# Editing a helical minibinder against reactive intermediate/imine deaminase

An isoleucine, branched and hydrophobic, sits between an alanine and a glycine in a loop near the start of our target, a reactive intermediate/imine deaminase from Bacillota.

Target sequence: MSLKVLNTEKAPGAIGPYSQGIQAGNLIFTSGQLPLNPTTGELTSDIRSATKQSLENVKNILESAGSSMDKIVKTLIFLKDMNDFAEMNEVYGSYFPTNPPARSAVQVARLPKDAIIEIEAIALV

The starting binder has 87 residues: SNNLQRRYEREEEQIEEKGYANLGIVRGKYEKAMARIAALLKKGKISKKKAARLKRKAIRVYEMLKEKVRKQVRKELKELKERFENQ

Co-folded model of the target and the binder:
Amino acid sequence: MSLKVLNTEKAPGAIGPYSQGIQAGNLIFTSGQLPLNPTTGELTSDIRSATKQSLENVKNILESAGSSMDKIVKTLIFLKDMNDFAEMNEVYGSYFPTNPPARSAVQVARLPKDAIIEIEAIALV
Amino acid sequence: SNNLQRRYEREEEQIEEKGYANLGIVRGKYEKAMARIAALLKKGKISKKKAARLKRKAIRVYEMLKEKVRKQVRKELKELKERFENQ
């Protein structure tokens, strides 16, 4: 089984000892995506916009490998505040109109850059 | 109107695509610097301590150049918005 390091300028770049994404055989694993706009460097603080930005970053990593959002099989969602779950869920649902992936969502004590959400995904190629 | 909105969106996308391309150039320069440091270390031309210092400098330059690209993108998006608000 070969590993392919994924790297696109359409998602926040990695600095340090991690990859933006990894393709291992027929599976793609993204790093956790903060709601950072890669071209402006701005971190989104509104939960609806932040959910969208994190999912767009995931989408762009997947598309750089020839995959797509509908090939996601698992997501992990880290929330700063579980009270944001309903609003996050409305935006998230719009990305998965049919056959949504398996999911875990948890509240965490703190995220990098004091972000309000982080999303990672596992997808088929 | 729909025509004005579509023109705004097309120009916005052009600014962002230029930003992506420029960030790719900045990353390419960073990767070349890191590869050169690794090669010098492997050849024994620099110490591990000096290689670490050079890597820290390369990271700092990379972050500075990325921020320069991001500032330009933000400026161009602001100017685009102002132009369309004056139409």

All structures here are modeled, so every effect on binding is a prediction, not a measurement. Each mutant is built from, and compared with, the best design so far, called the reference. Edited residues always belong to the binder.

## p.Ile59Val and p.Lys66Pro

Both edits lie in helix 2. The starting design has no reliable placement on the target, so neither old residue has a known partner. The mutant comes out behind in the prediction and is also unplaced. Proline disrupts helices, which may contribute.

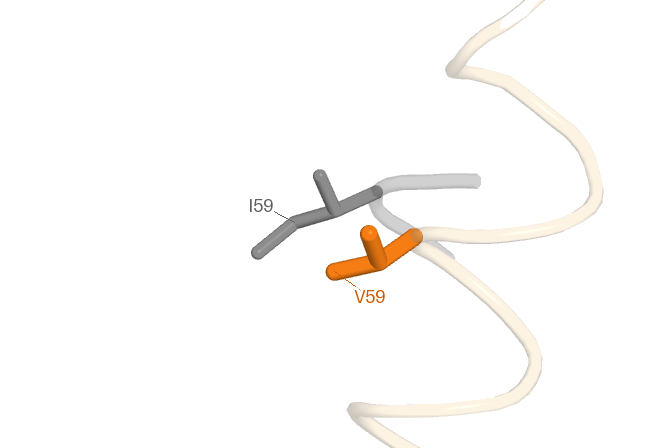
p.Ile59Val, with the old binder overlaid on the new pose: the old side chain is gray and the new one orange, while target residues, blue in close-ups, are too distant to appear. Here and below, any dashes link polar atoms that lie close in one sampled model; a bond that most other predictions lack is treated as absent in the text.

## p.Gly19Asp and p.Leu77Lys

These edits add charges to helices 1 and 2, respectively, at positions without assignable contacts. By the score, the mutant is inferior. Its docking remains uncertain, leaving no contacts to explain why.

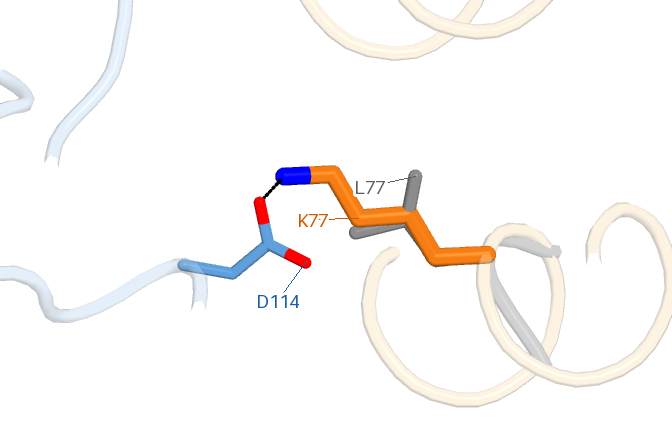
p.Leu77Lys and target Asp114, with the old binder overlaid on the new pose.

## p.Tyr20Arg and p.Ile25Lys

Two helix 1 residues with no established partners become basic. The prediction is about level with the reference. Arg20 rests against target Thr39 and Lys25 finds no lasting partner; the new contact brings no evident net gain.

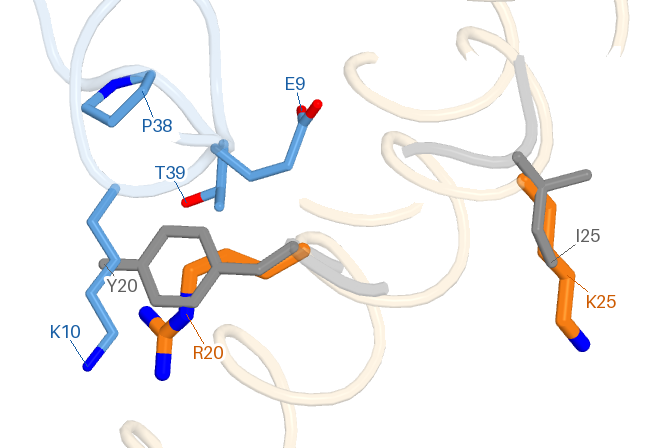
p.Tyr20Arg and p.Ile25Lys with target Glu9, Lys10, Pro38 and Thr39.

## p.Glu16Gln and p.Arg74Phe

Helix 1 loses an acid and helix 2 a base, neither with known contacts. This pair falls behind in the prediction. The mutant has no dependable pose, so the cause is unclear.

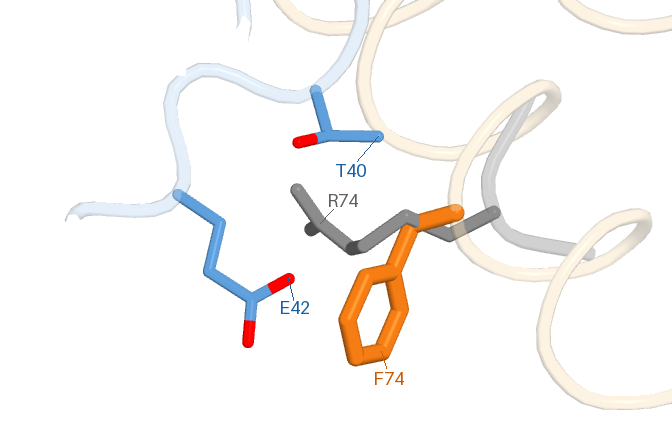
p.Arg74Phe with target Thr40 and Glu42.

## p.Glu17Gln and p.Ile59Met

An amide replaces an acid in helix 1, and a flexible side chain replaces a branched one in helix 2, again without known partners. The score is essentially unchanged, and the binder's placement stays unresolved.

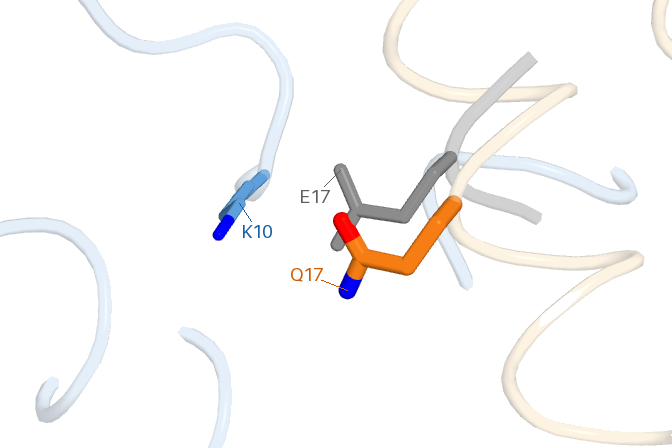
p.Glu17Gln with target Lys10.

## p.Gly24Lys and p.Arg70His

Gly24 in helix 1 and Arg70 in helix 2 have no defined contacts in the unplaced reference. The mutant comes out far ahead in the prediction and becomes the new reference.

Lys24 lies against target Glu9. His70 hydrogen-bonds to the backbone of target Pro38 and packs against Thr39, Thr40 and Gly41. Each helix now holds a different loop. Lysine plausibly complements the acid and steadies the helix better than glycine, while histidine's compact ring may fit the turn. The credit cannot be divided between them.

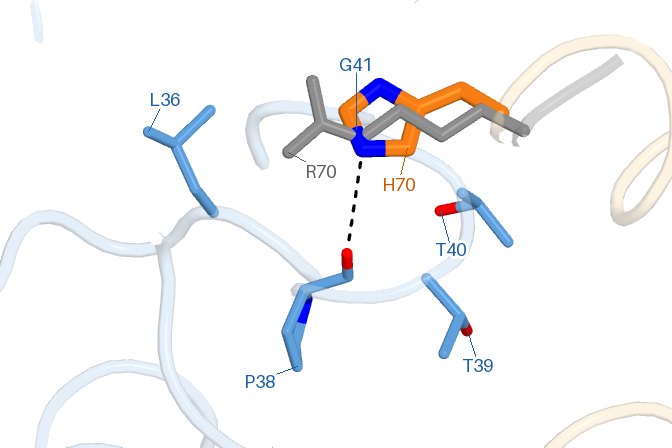
p.Arg70His with target Leu36, Pro38, Thr39, Thr40 and Gly41.

## p.Leu23Tyr and p.Arg27Met

In helix 1, Leu23 touches target Thr39, while Arg27 contacts Asn7 and hydrogen-bonds to the Ala14 backbone. Replacing both is far inferior by the score. The binder no longer docks reliably. Methionine's side chain cannot donate that hydrogen bond, and tyrosine may crowd the interface; either could be responsible.

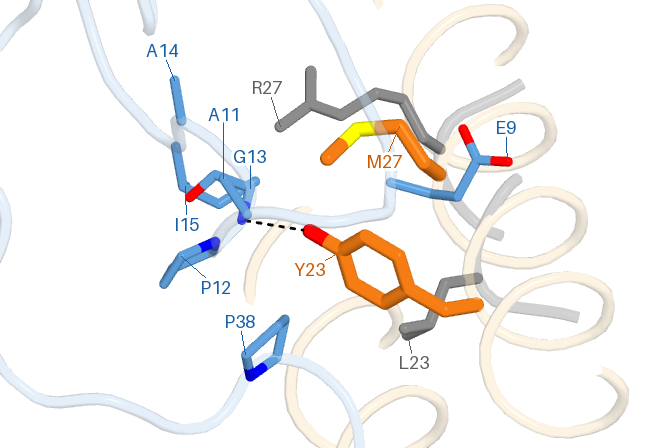
p.Leu23Tyr and p.Arg27Met with target Glu9, Pro38 and the stretch from Ala11 to Ile15.

## p.Tyr20Asp and p.His70Ser

Tyr20 in helix 1 lies against target Glu9, Lys10 and Thr39, and His70 in helix 2 holds the Pro38–Gly41 turn. The prediction puts this mutant far behind, without a trustworthy pose. Serine is probably too small to cover the turn, and aspartate may repel Glu9.

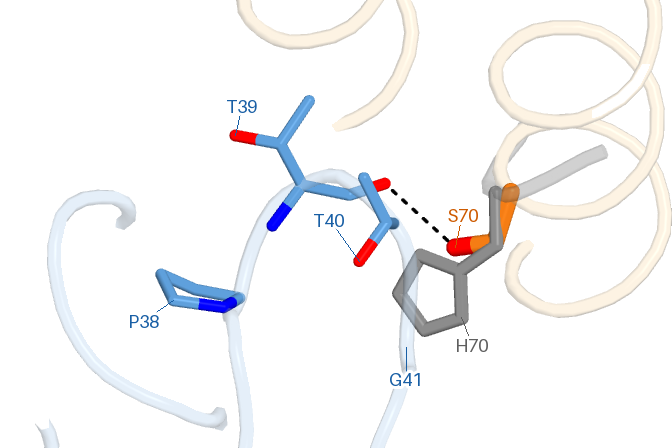
p.His70Ser with target Pro38, Thr39, Thr40 and Gly41.

## p.Tyr30Phe and p.Glu31Asn

In helix 1, Tyr30 has no persistent target contact and Glu31 only grazes target Asn7. The mutant roughly ties with the reference. Neither new residue engages the target steadily, suggesting that these positions contribute little in this design.

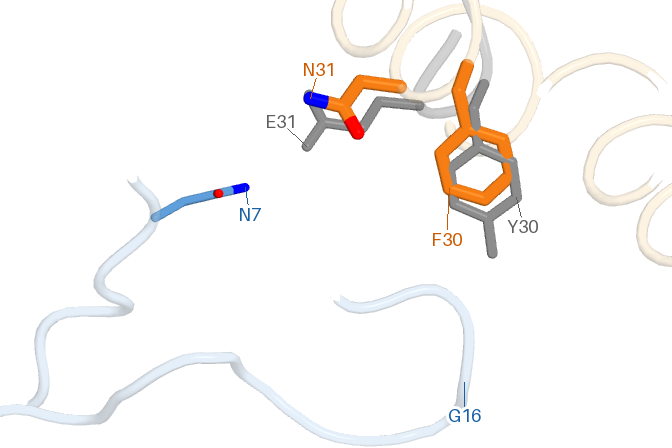
p.Tyr30Phe and p.Glu31Asn with target Asn7 and Gly16.

## p.Tyr20Arg and p.Val73Thr

Tyr20 in helix 1 touches target Glu9, Lys10 and Thr39, the last shared with Val73 in helix 2. By the score, this combination is inferior. Both new residues keep those partners, but binder Leu23 loses Thr39. Threonine resembles valine in shape but is more polar, so it may loosen the packing there, although an effect of Arg20 cannot be excluded.

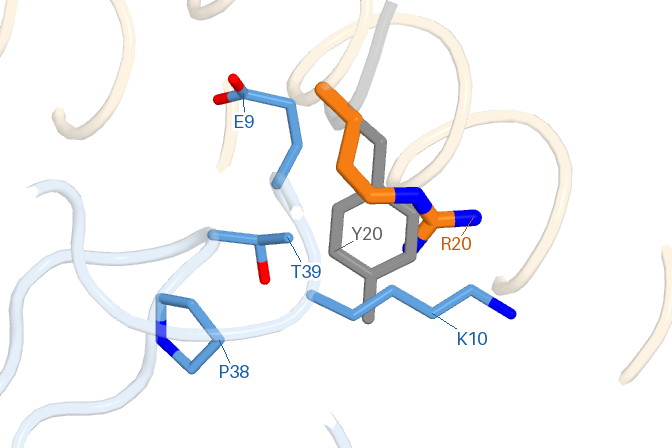
p.Tyr20Arg with target Glu9, Lys10, Pro38 and Thr39.

## p.Lys66Met

Lys66 in helix 2 just brushes target Ile15. The mutant comes out ahead in the prediction and is carried forward as the reference. Met66 packs against Ile15, and this lone edit earns the credit. Methionine has similar reach without the charge, which probably suits a hydrophobic neighbor.

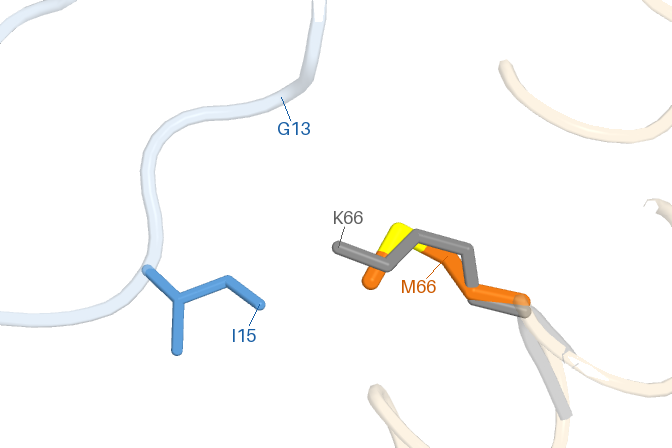
p.Lys66Met with target Gly13 and Ile15.

## p.Arg74Tyr

Arg74 in helix 2 contacts target Thr40 and Glu42 and hydrogen-bonds to the Thr40 backbone. The edit leaves the design behind in the prediction. Tyr74 keeps both neighbors but loses the hydrogen bond. That loss, with the removal of a positive charge near Glu42, likely explains the decline.

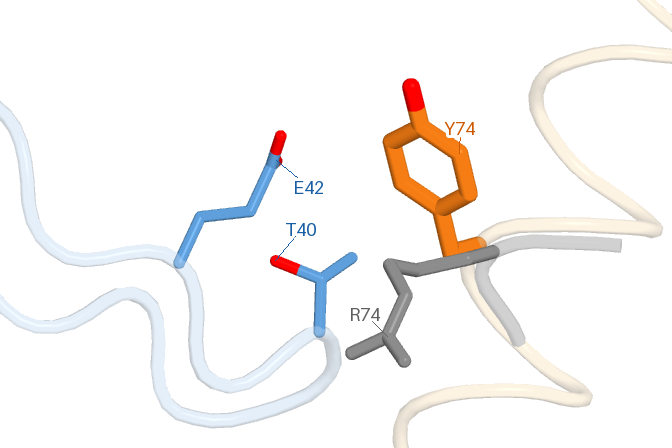
p.Arg74Tyr with target Thr40 and Glu42.

## p.Val73Leu

Val73 in helix 2 sits against target Thr39. Lengthening it by one carbon proves far inferior by the score. No reliable pose remains. Since both side chains are hydrophobic, the likely problem is fit: leucine may need more room than this spot allows.

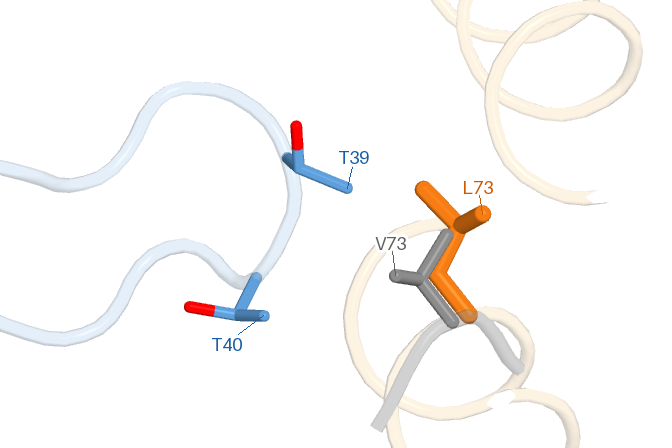
p.Val73Leu with target Thr39 and Thr40.

## p.Lys24Asn and p.His70Asn

Lys24 in helix 1 meets target Glu9, and His70 in helix 2 meets the Pro38–Gly41 turn. With asparagine at both, the mutant lands far behind in the prediction. Its placement becomes uncertain. Asparagine can hydrogen-bond, but apparently cannot stand in for lysine's reach and charge, histidine's ring, or both.

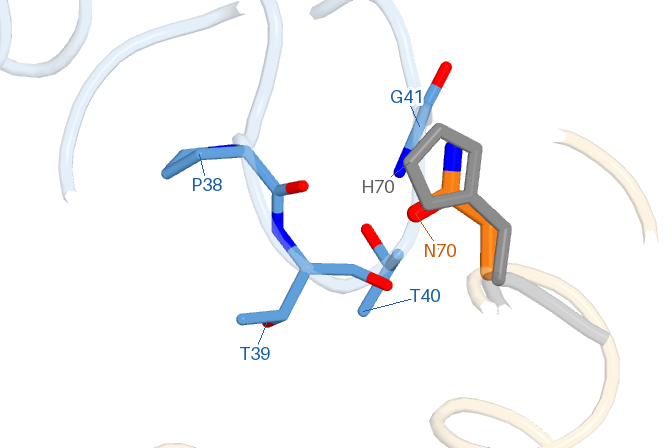
p.His70Asn with target Pro38, Thr39, Thr40 and Gly41, the mutant overlaid on the earlier design's pose.

## p.Lys24Asn and p.Val73Asn

Here the edits replace the helix 1 contact with target Glu9 and a helix 2 contact with Thr39. The result is far inferior by the score, and the model cannot place it confidently. Position 73 may dislike polarity, but the previous mutant shares p.Lys24Asn, which could account for both declines.

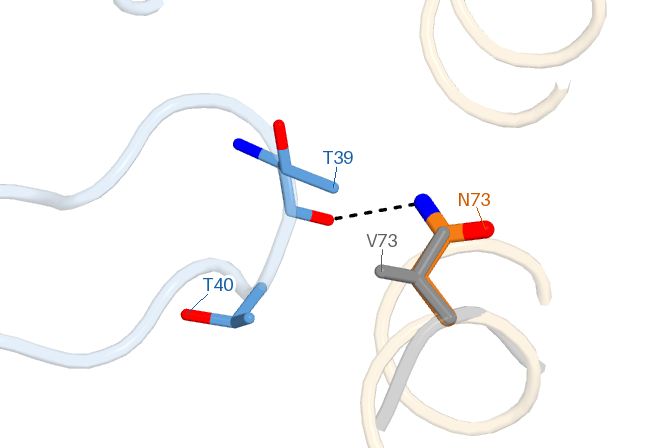
p.Val73Asn with target Thr39 and Thr40.

## p.Arg74Tyr and p.Leu77Asn

In helix 2, Arg74 engages target Thr40 and Glu42, while Leu77 skims Thr40. This mutant finishes far behind in the prediction. Tyr74 now touches only Glu42, and Asn77 still skims Thr40. The drop exceeds that of p.Arg74Tyr alone, so p.Leu77Asn appears to add a cost, perhaps because asparagine supports a helix poorly.

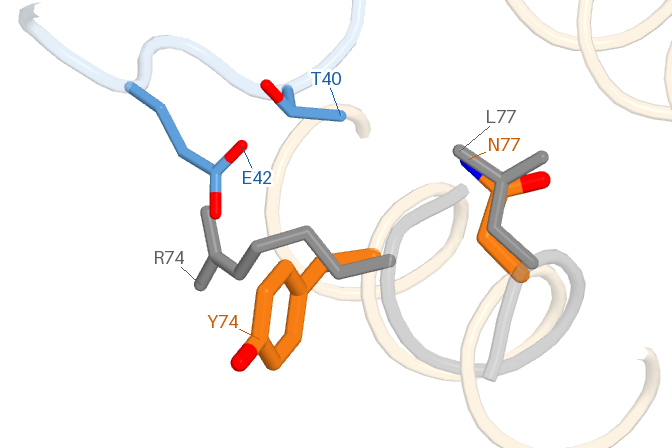
p.Arg74Tyr and p.Leu77Asn with target Thr40 and Glu42.

## p.Tyr20Arg and p.Tyr62Ile

Tyr20 in helix 1 contacts target Glu9, Lys10 and Thr39; Tyr62 in helix 2 leans on Ile15. The mutant is superior by the score and becomes the reference.

Arg20 keeps Glu9 and Lys10, while Ile62 only grazes Ile15. Meanwhile, binder Tyr30 and Ile59 gain packing against Ile15, and Tyr30 hydrogen-bonds to the target's Gly16 backbone. Removing the ring at position 62 may let these neighbors close in. Arginine may suit Glu9, but p.Tyr20Arg brings no gain in its other pairings, and neither edit is tested alone.

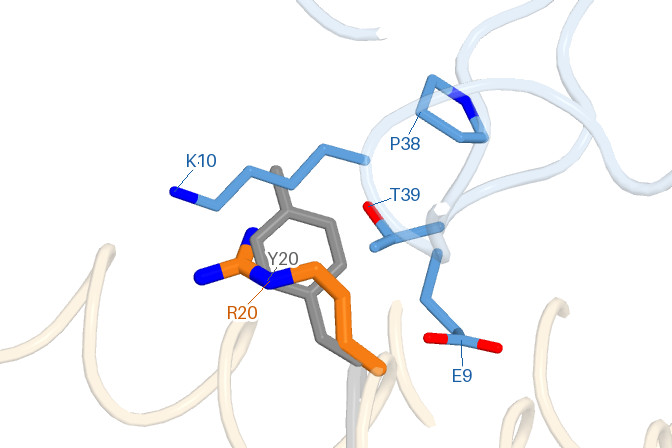
p.Tyr20Arg with target Glu9, Lys10, Pro38 and Thr39.

## The resulting design

The best design overall carries p.Tyr20Arg, p.Gly24Lys, p.Tyr62Ile, p.Lys66Met and p.Arg70His. It comes out far ahead of the start in the prediction, with a confidently modeled interface.

Final sequence: SNNLQRRYEREEEQIEEKGRANLKIVRGKYEKAMARIAALLKKGKISKKKAARLKRKAIRVIEMLMEKVHKQVRKELKELKERFENQ

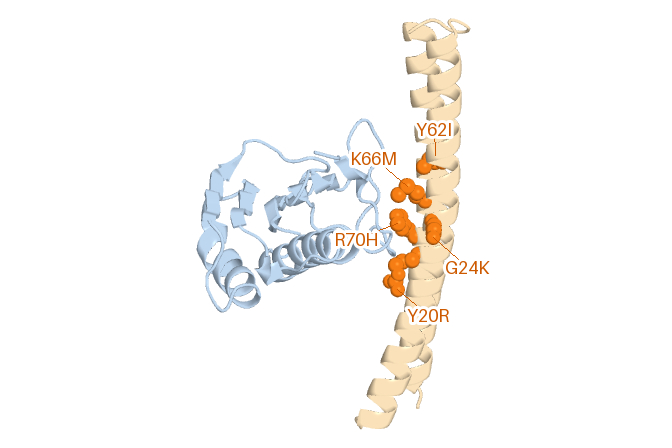
The final complex, with the target pale blue, the binder pale orange and side chains that differ from the start as orange spheres.

## What this target wants

The predictions favor a binder that spans two target loop regions. Along the first, long basic side chains at binder positions 20 and 24 meet Glu9, with Arg20 also touching Lys10, and Arg27 hydrogen-bonds to the Ala14 backbone. Target Ile15 appears to prefer hydrophobic company, supplied by Met66, Ile59 and Tyr30, the last also bonding to the Gly16 backbone. A smaller residue at position 62 may make room for this arrangement.

At the second loop, the predictions favor histidine at binder position 70 against Thr39–Gly41, compact valine at 73 against Thr39, and arginine at 74 to bond with the Thr40 backbone beside Glu42.

Single edits argue against leucine at 73, tyrosine at 74 and lysine at 66. Paired edits, less conclusively, argue against short polar residues at 24, 70, 73 and 77, aspartate at 20, and replacing Leu23 and Arg27 together.